Nanobody mutations at the surface of SufU

The target is the Fe-S cluster assembly sulfur transfer protein SufU from Pseudostreptobacillus hongkongensis, and the binder is a nanobody.

Target sequence: MNLEKLYQQTILEYNRSDLKKEIDDPTDVERGHNPSCGDDLSLVLKIDGNKIVDASFLGNGCAISTASSAILVELIKDKDVDFAKKLVTAFFKMMKSESLTEDERNILGNSEILEITKDMPARIKCSTLSWHSLKVILEKY

Starting nanobody sequence: QVQLQESGGGLVQPGGSLRLSCAASGTGFRSHILGWYRQAPGKERELVASILSNGISAYAESVEGRFTISRDNVKNTLYLQMNSLKPEDTAMYYCRDVFGSSWGQGTQVTVSS

Structure prediction before any mutation:
Amino acid sequence: MNLEKLYQQTILEYNRSDLKKEIDDPTDVERGHNPSCGDDLSLVLKIDGNKIVDASFLGNGCAISTASSAILVELIKDKDVDFAKKLVTAFFKMMKSESLTEDERNILGNSEILEITKDMPARIKCSTLSWHSLKVILEKY
Amino acid sequence: QVQLQESGGGLVQPGGSLRLSCAASGTGFRSHILGWYRQAPGKERELVASILSNGISAYAESVEGRFTISRDNVKNTLYLQMNSLKPEDTAMYYCRDVFGSSWGQGTQVTVSS
């Protein structure tokens, strides 16, 4: 399986997108910090009732953590908190090489490309950074 | 489980063009990373083009600049536009969910004078 070129293109294209923005009156901000590479990204959400009405990230990150954060906010914006909880569970199952149901694989969307980082110790910290931040936020709900 | 049906193959002269189609039935097609593979006689299957649900794509070096992958997530259809075809492109072509486990019957492309 030769997905390295698609992965590299994905990282490039998501770093070109302008998904870093401030959110008016955010309900949740969770910092993600990777002391090994100096990534310092905060996941920013506005949750209204059971719905994630806006999502963004702020700060400084490497190309991989930035692309992973962009994919994450793209997947959860306008989704239910319950959907986001299922998504986080499926994502970490994928990264741990645990078996996924068809329904779990169906919700991963473009985050499926990040699976190739699961066996790369330097890359996996970057690719999972904001997903850990989301997990912490969702524990409050 | 998604079922995939390839079509659009045929016999074409060197320098010609073909457009392959891949129709899906079932669920899950539109959320997955998709690819076109090919298998020439006596060789292993190889990935020649791949695409995310949002159109981000990549190509094997041997086909870059000549082949274009695209998808229609409303119609659940994957395409491969093949231009400037060479005899070396002669193969059975398959579409697939890249992380899936099943193969279709494929569609034959033959480039010969």

Every structure and every binding effect described here is computed, not measured. Residues are numbered sequentially along each chain as shown, not by an antibody numbering scheme.

Here's the takeaway for the first variant, aspartate in place of Ser53: binding is predicted to hold steady. The mutation is not carried forward. Ser53 sits in CDR2, where its backbone and its side chain each hydrogen-bond to target Asn110. Aspartate loses both bonds and keeps only loose proximity to Asn110. Nearby, binder His32 exchanges its bond to target Asn106 for one to that residue's backbone, and also rests against target Gly109. These new contacts may offset the loss, though the contacts alone don't settle it.

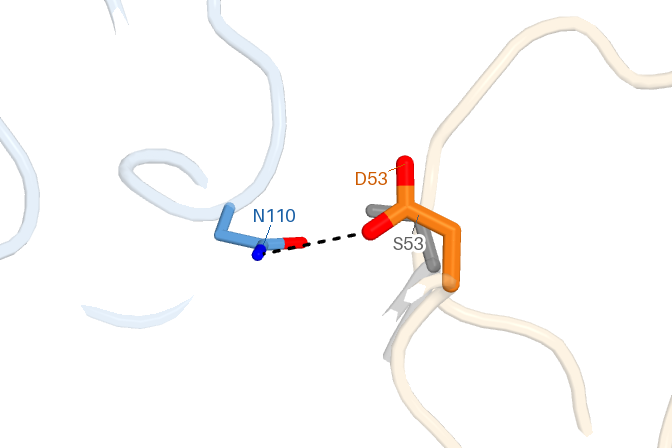
Aspartate in place of Ser53 beside target Asn110, with the old side chain in gray, the new one in orange and the target residue in blue. The close-ups each come from a single predicted structure, whose polar contacts are dashed; the text counts only contacts that most of the models share.

In our computational screen, methionine in place of Ile56 is predicted to leave binding unchanged, so the working design keeps isoleucine. Ile56, in CDR2, lies against target Gln9, Glu13 and Tyr14. Methionine still covers Glu13 and Tyr14 but gives up Gln9. Binder Ile33 and Leu52 also lose some of their contacts, while binder Leu47 gains a backbone bond to target Met1. One plausible reading is that the position accepts another uncharged, largely hydrophobic side chain of similar size.

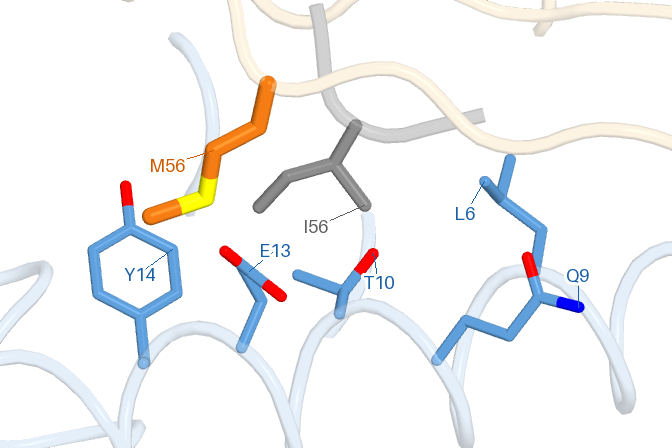
Methionine in place of Ile56, with target Leu6, Gln9, Thr10, Glu13 and Tyr14 drawn.

The variant with tyrosine in place of Leu52 is annotated as strongly affinity-lowering, again a prediction, and it is set aside. Leu52, in CDR2, nestles against target Leu6, Thr10 and Asn110. Tyrosine gains a hydrogen bond to Thr10 but loses Leu6, and binder Ser53 loses both of its bonds to Asn110. The likely problem is size: a bulky ring seems to fit poorly where leucine sat, and one new polar contact does not make up for it.

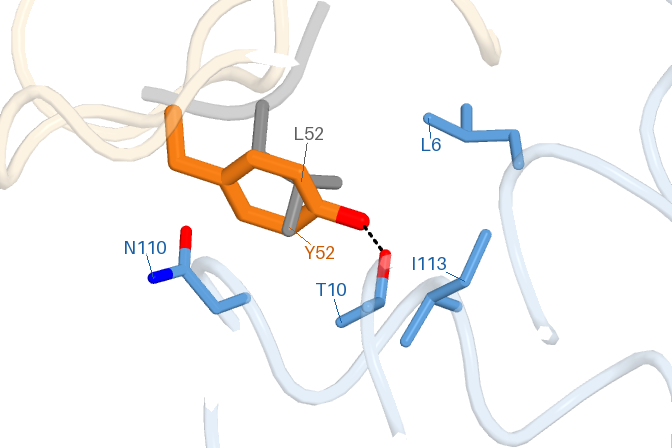
Tyrosine in place of Leu52, with target Leu6, Thr10, Asn110 and Ile113 drawn.

Here's the takeaway for phenylalanine in place of Ile33: binding is predicted to deteriorate badly, and isoleucine stays. Ile33, in CDR1, contacts target Glu112 and Ile113. Phenylalanine keeps Ile113, loses Glu112 and reaches Leu6 and Thr10 instead. The whole nanobody shifts on the target, and Ser53 loses its bonds to Asn110. The ring is hydrophobic, like the side chain it replaces, so its extra bulk is the likelier cause.

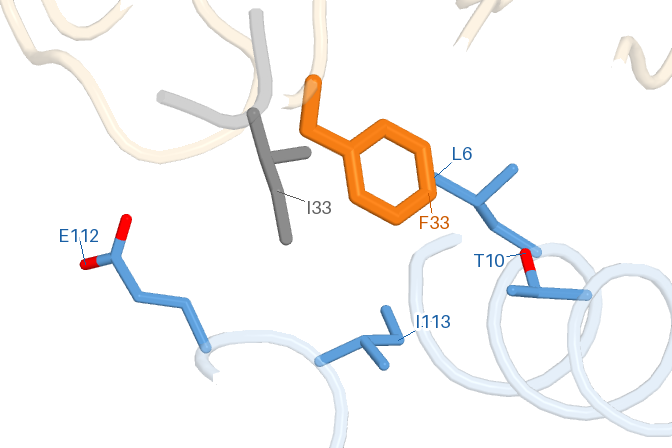
Phenylalanine in place of Ile33, with target Leu6, Thr10, Glu112 and Ile113 drawn.

In our computational screen, asparagine in place of Ser53 is predicted to strengthen binding, and the mutation is carried forward. This is the CDR2 position where aspartate left predicted binding unchanged. Asparagine keeps both the backbone and the side-chain hydrogen bonds to target Asn110. Elsewhere, binder Ser31 now rests against target Asn106, His32 adds a hydrogen bond to target Arg105, and Leu47 touches Met1. Asparagine and aspartate are nearly the same size, so the difference between them probably comes down to charge, with the neutral amide suiting this spot better.

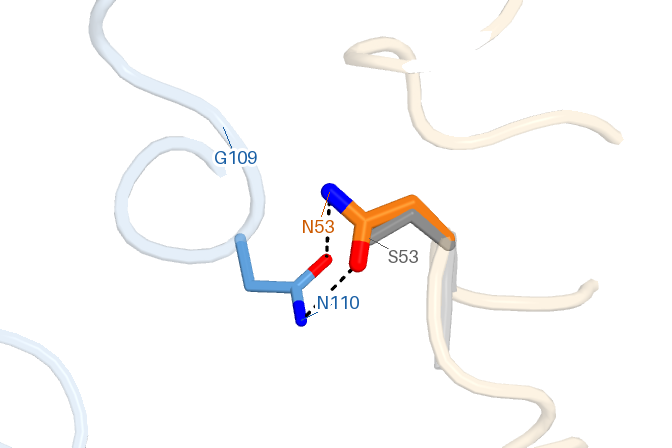
Asparagine in place of Ser53, with target Gly109 and Asn110 drawn.

The variant with arginine in place of His32 is annotated as affinity-enhancing, by prediction, and it joins asparagine at position 53 in the working design. His32, in CDR1, hydrogen-bonds to target Arg105 and Asn106 and lies against both. Arginine keeps the bond to Asn106 and the contact with Arg105, and adds a salt bridge to Glu102 along with a side-chain hydrogen bond to that residue's backbone. It also brings two positive charges close together, its own and that of Arg105. The favorable pairing with Glu102 probably outweighs that repulsion. Binder Phe99 additionally picks up target Ile113.

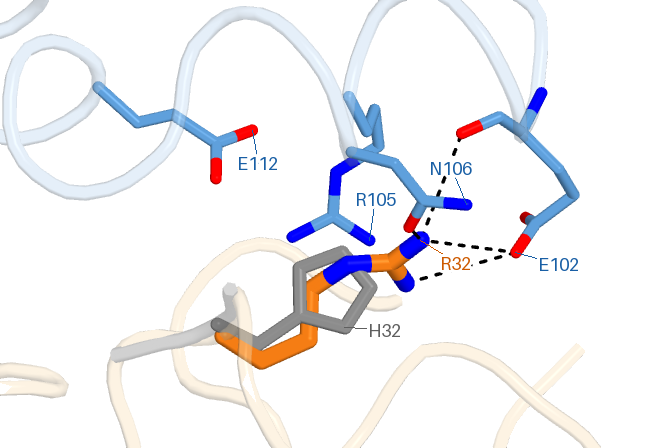
Arginine in place of His32, with target Glu102, Arg105, Asn106 and Glu112 drawn.

Here's the takeaway for lysine in place of Ser57: binding is predicted to deteriorate, and serine is retained. Ser57 sits in CDR2 at the margin of the interface, only loosely near target Leu6 and Gln9. Lysine is in the same situation, and no other contact changes. The contacts therefore don't explain the loss.

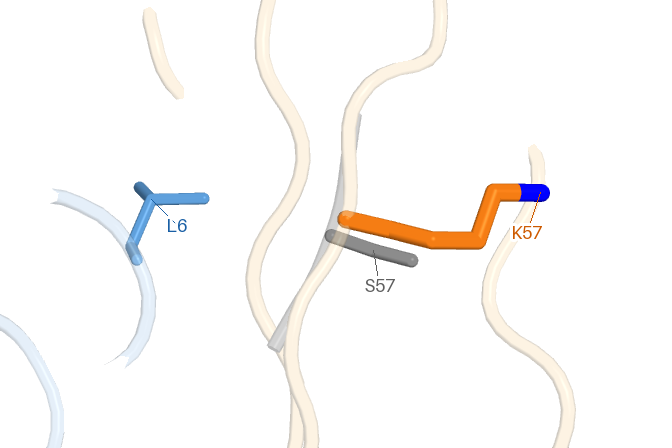
Lysine in place of Ser57, with target Leu6 drawn.

In our computational screen, phenylalanine in place of Asn54 is predicted to weaken binding, so asparagine remains. Asn54, in CDR2, hydrogen-bonds to target Tyr14. Phenylalanine cannot replace that bond with its side chain and ends up only loosely near Asn110. Binder Ile56 gains contact with target Thr10, which evidently does not compensate. Loss of the polar interaction is the simplest explanation.

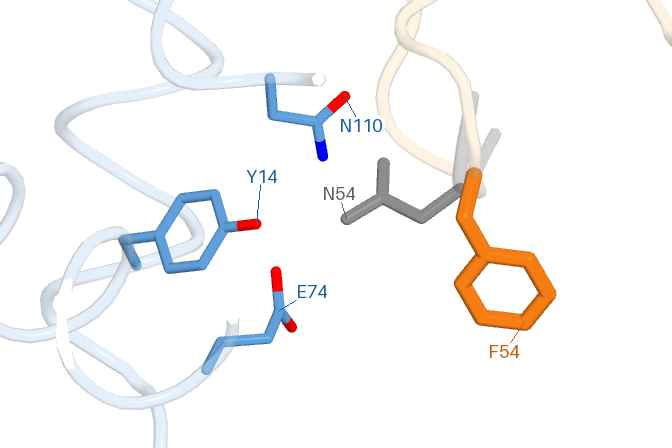
Phenylalanine in place of Asn54, with target Tyr14, Glu74 and Asn110 drawn.

The variant with valine in place of Phe99 is annotated as affinity-lowering, on prediction, and is not adopted. Phe99, in CDR3, spreads over target Leu3, Glu112, Ile113 and Glu115. Valine touches none of these and rests against Arg105 instead. Binder Arg32 also loses its bond to the backbone of Glu102. Valine is hydrophobic too, so the shortfall is probably one of size: it is too small to cover the surface that the aromatic ring covers.

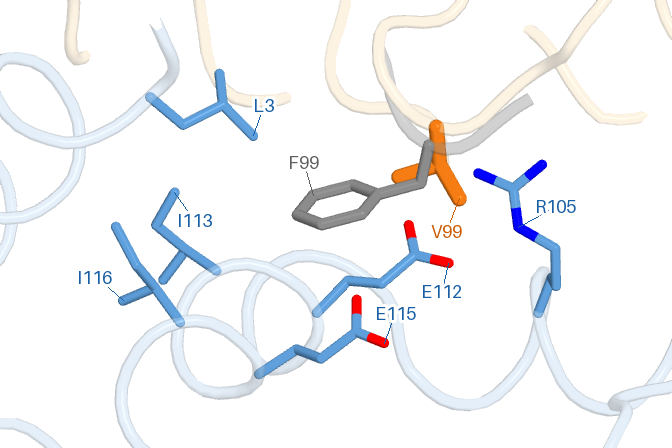
Valine in place of Phe99, with target Leu3, Arg105, Glu112, Ile113, Glu115 and Ile116 drawn.

Here's the takeaway for tyrosine in place of Asp97: binding is predicted to hold steady, and aspartate stays. Asp97, in CDR3, forms a salt bridge with target Arg105. Tyrosine forms no lasting contact with the target, and binder Gln1 loses its contact with Glu102. In exchange, Arg32 gains a salt bridge to target Glu112 and a contact with Asn106. That new charge pairing may offset the one that disappears.

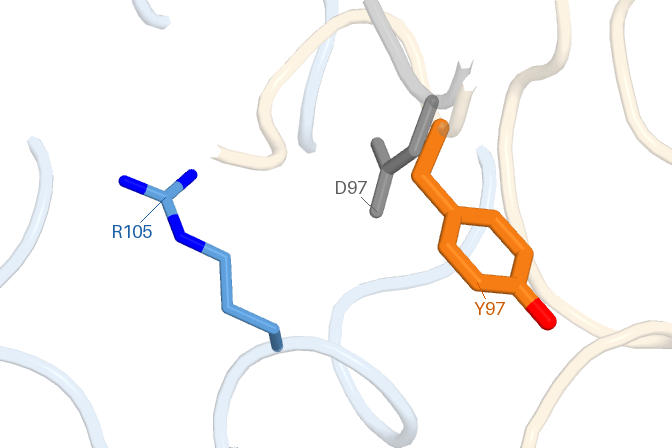
Tyrosine in place of Asp97, with target Arg105 drawn.

In our computational screen, asparagine in place of Ser31 is predicted to leave binding unchanged, and the mutation is not kept. Ser31, in CDR1, both touches target Asn106 and hydrogen-bonds to it. Asparagine maintains the contact without the hydrogen bond. That bond appears to contribute little by itself, or else the larger side chain makes up for it.

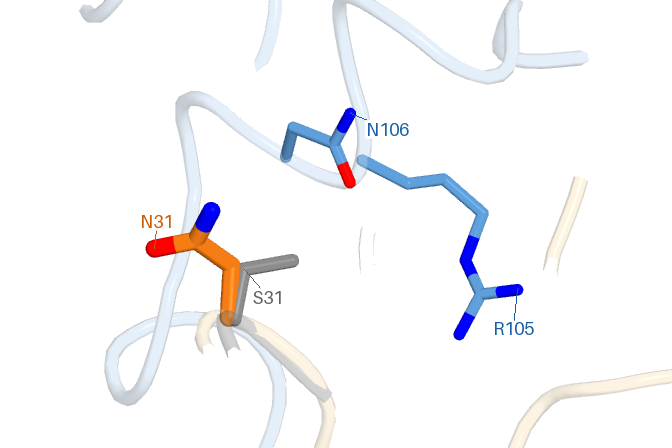
Asparagine in place of Ser31, with target Arg105 and Asn106 drawn.

The variant with glutamine in place of Tyr59 is annotated as affinity-preserving, as a prediction, and tyrosine is retained. Tyr59, in CDR2, hydrogen-bonds to target Lys5 through its backbone. Glutamine makes the same backbone bond. Since the side chain has no listed part in the contact, it is reasonable that exchanging it changes little.

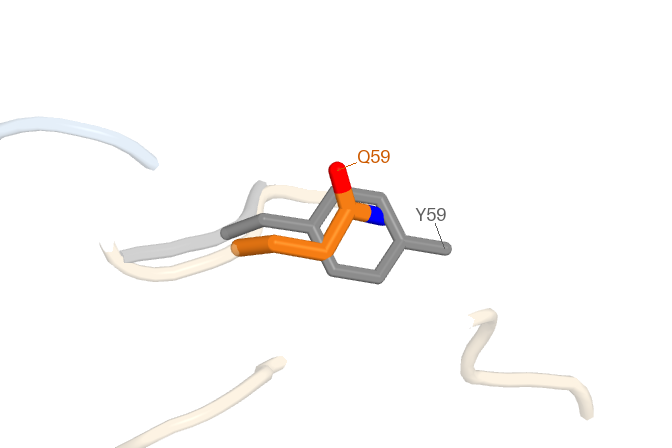
Glutamine in place of Tyr59, where no target residue lies close enough to be drawn.

Here's the takeaway for serine in place of Asn54: binding is predicted to deteriorate, and asparagine again remains. Serine, like phenylalanine before it, loses the hydrogen bond to target Tyr14 and sits only loosely near Asn110. Around it, Asn53 loses its backbone bond to Asn110 and Arg32 its bond to the backbone of Glu102, while Leu47 gains contact with target Leu3. Serine is polar but shorter than asparagine, so it may simply not reach Tyr14.

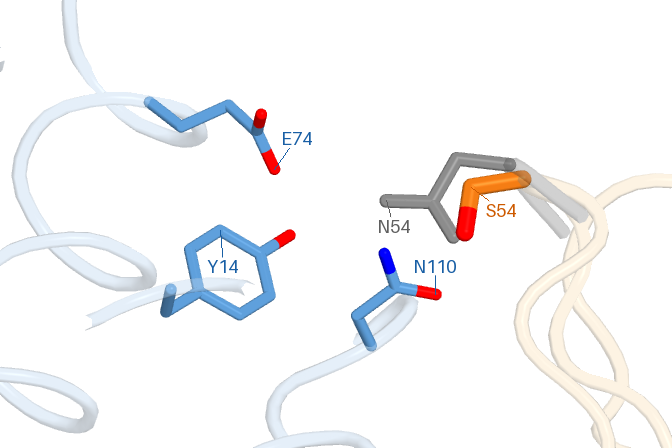
Serine in place of Asn54, with target Tyr14, Glu74 and Asn110 drawn.

In our computational screen, phenylalanine in place of Leu52 is predicted to weaken binding severely, and leucine is kept. Phenylalanine retains every target contact leucine had, with Leu6, Thr10 and Asn110, and adds Ile113. Yet binder Ile33 loses both Glu112 and Ile113, and Ile56 loses Gln9. As with tyrosine at this position, the ring's bulk probably disturbs its neighbors. The lesson is that more contacts at the mutated residue need not mean a better interface.

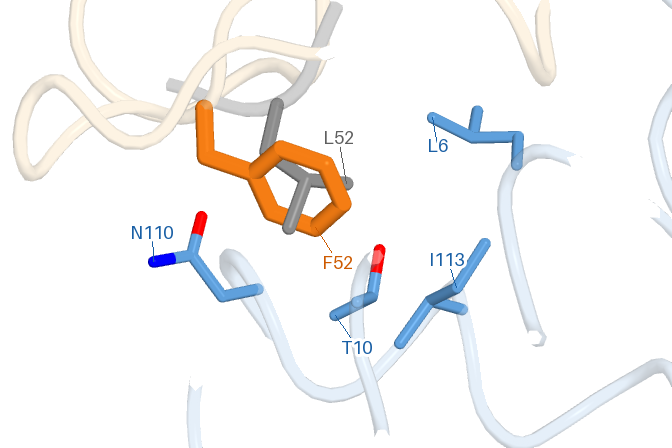
Phenylalanine in place of Leu52, with target Leu6, Thr10, Asn110 and Ile113 drawn.

The variant with arginine in place of Ile33 is annotated as strongly affinity-lowering, also by prediction, and is rejected. Arginine forms a salt bridge with target Glu112 but gives up Ile113. Arg32 loses its contact with Arg105 and its bond to the backbone of Glu102, and Asn53 loses its backbone bond to Asn110. Phenylalanine also did badly here, so a larger side chain seems poorly suited to the position whether it is charged or not.

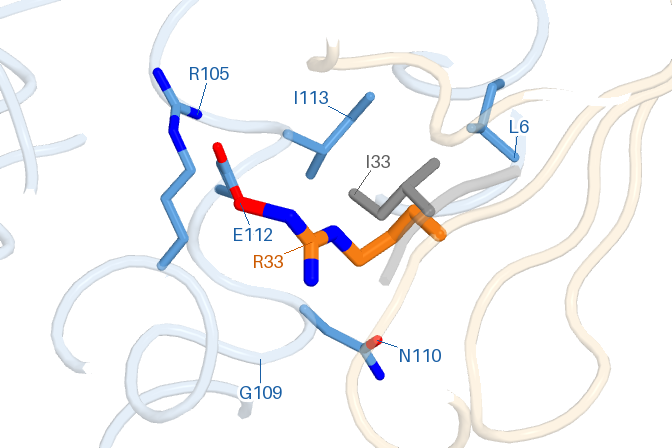
Arginine in place of Ile33, with target Leu6, Arg105, Gly109, Asn110, Glu112 and Ile113 drawn.

Here's the takeaway for asparagine in place of Arg32: binding is predicted to deteriorate, and arginine stays. Asparagine lies only loosely near target Asn106 and Glu112, and loses the salt bridge and the backbone bond to Glu102. Asp97 also loses its salt bridge to Arg105, and Phe99 its contact with Ile113. Asparagine is shorter and uncharged, so it cannot form the ionic pairing that arginine makes.

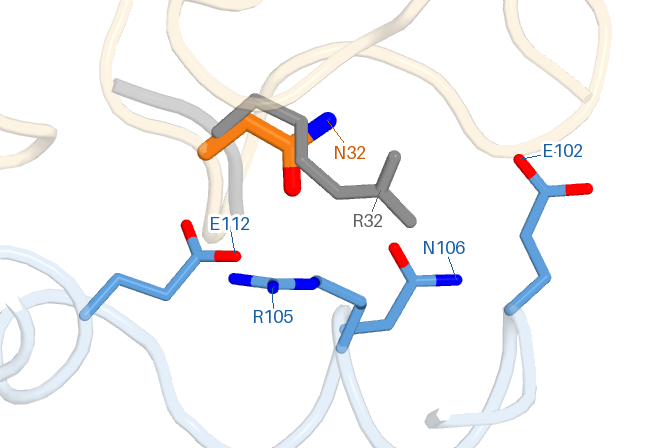
Asparagine in place of Arg32, with target Glu102, Arg105, Asn106 and Glu112 drawn.

In our computational screen, lysine in place of Ile56 is predicted to weaken binding severely, and isoleucine is kept. Lysine holds on to target Glu13 but loses Gln9 and Tyr14, and no salt bridge to Glu13 appears. Ile33 and Leu52 lose contacts as well, but they did so with methionine too, which was tolerated. The likelier culprit is therefore the charge placed where a hydrophobic side chain had been.

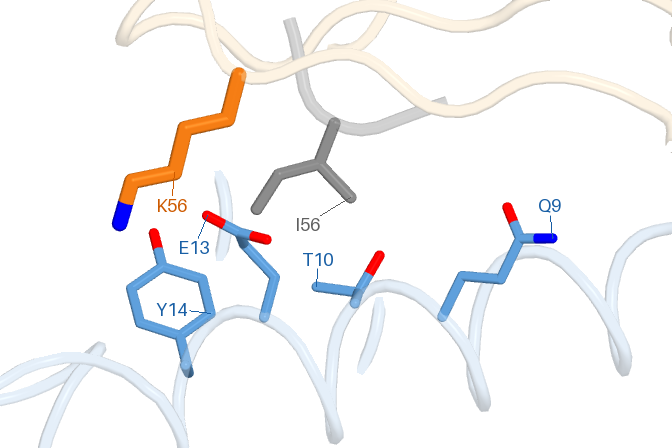
Lysine in place of Ile56, with target Gln9, Thr10, Glu13 and Tyr14 drawn.

The variant with alanine in place of Gly28 is annotated as affinity-preserving, once more a prediction, and glycine stays. Gly28, in CDR1, is only distantly associated with target Asn106, and alanine is no closer. Adding one small methyl group at the edge of the interface plausibly matters little.

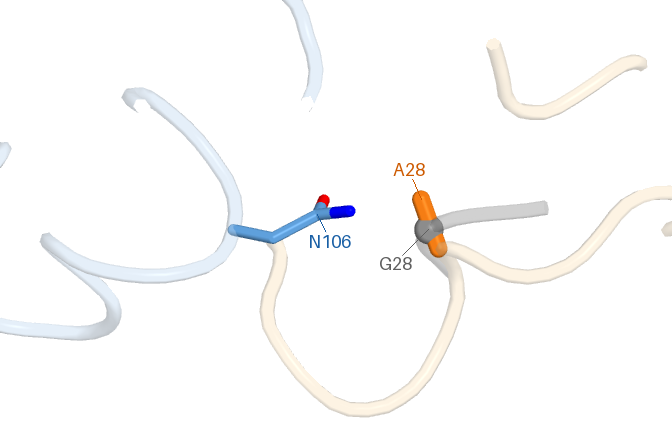
Alanine in place of Gly28, with target Asn106 drawn.

The best design overall therefore carries two mutations, asparagine in place of Ser53 and arginine in place of His32. It is predicted to bind far more strongly than the starting nanobody.

Final nanobody sequence: QVQLQESGGGLVQPGGSLRLSCAASGTGFRSRILGWYRQAPGKERELVASILNNGISAYAESVEGRFTISRDNVKNTLYLQMNSLKPEDTAMYYCRDVFGSSWGQGTQVTVSS

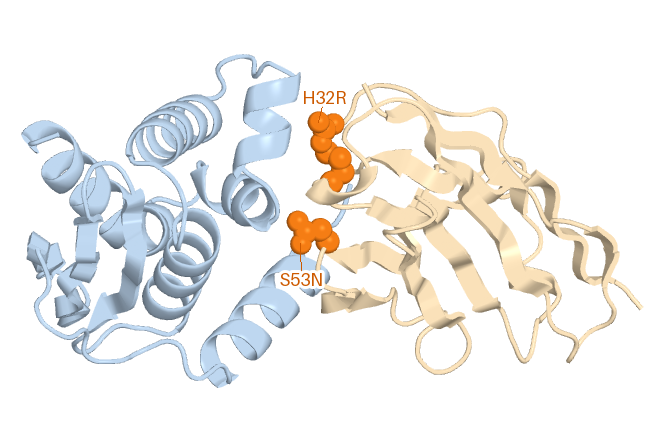
The whole final complex, with the target in pale blue, the binder in pale orange and the side chains that differ from the start shown as orange spheres.

Taken together, the predictions favor a binder that sets a compact hydrophobic core against this target and surrounds it with well-placed polar groups. At the core, position 33 favors isoleucine against Glu112 and Ile113, and position 52 favors leucine against Leu6, Thr10 and Asn110. Larger side chains are best avoided at both, even when they bring a new hydrogen bond, salt bridge or contact. Position 56 favors an uncharged, hydrophobic side chain; methionine is tolerated, lysine is not. Position 99 favors a broad aromatic ring over Leu3, Glu112, Ile113 and Glu115, and valine is a poor substitute.

Around the core, position 32 favors arginine, which can pair with Glu102 despite the nearby Arg105. Position 53 favors neutral asparagine facing Asn110, and position 54 favors asparagine bonded to Tyr14. Positions 28, 31, 59 and 97 each tolerated the one substitution tried, so they look like places for cautious variation, one change at a time. Lysine at position 57 is best avoided, though the reason is unclear. Ala58, Glu64 and Val98 also touch the target, with Glu64 forming a salt bridge to Lys5, but no mutation tested them, so their importance remains open.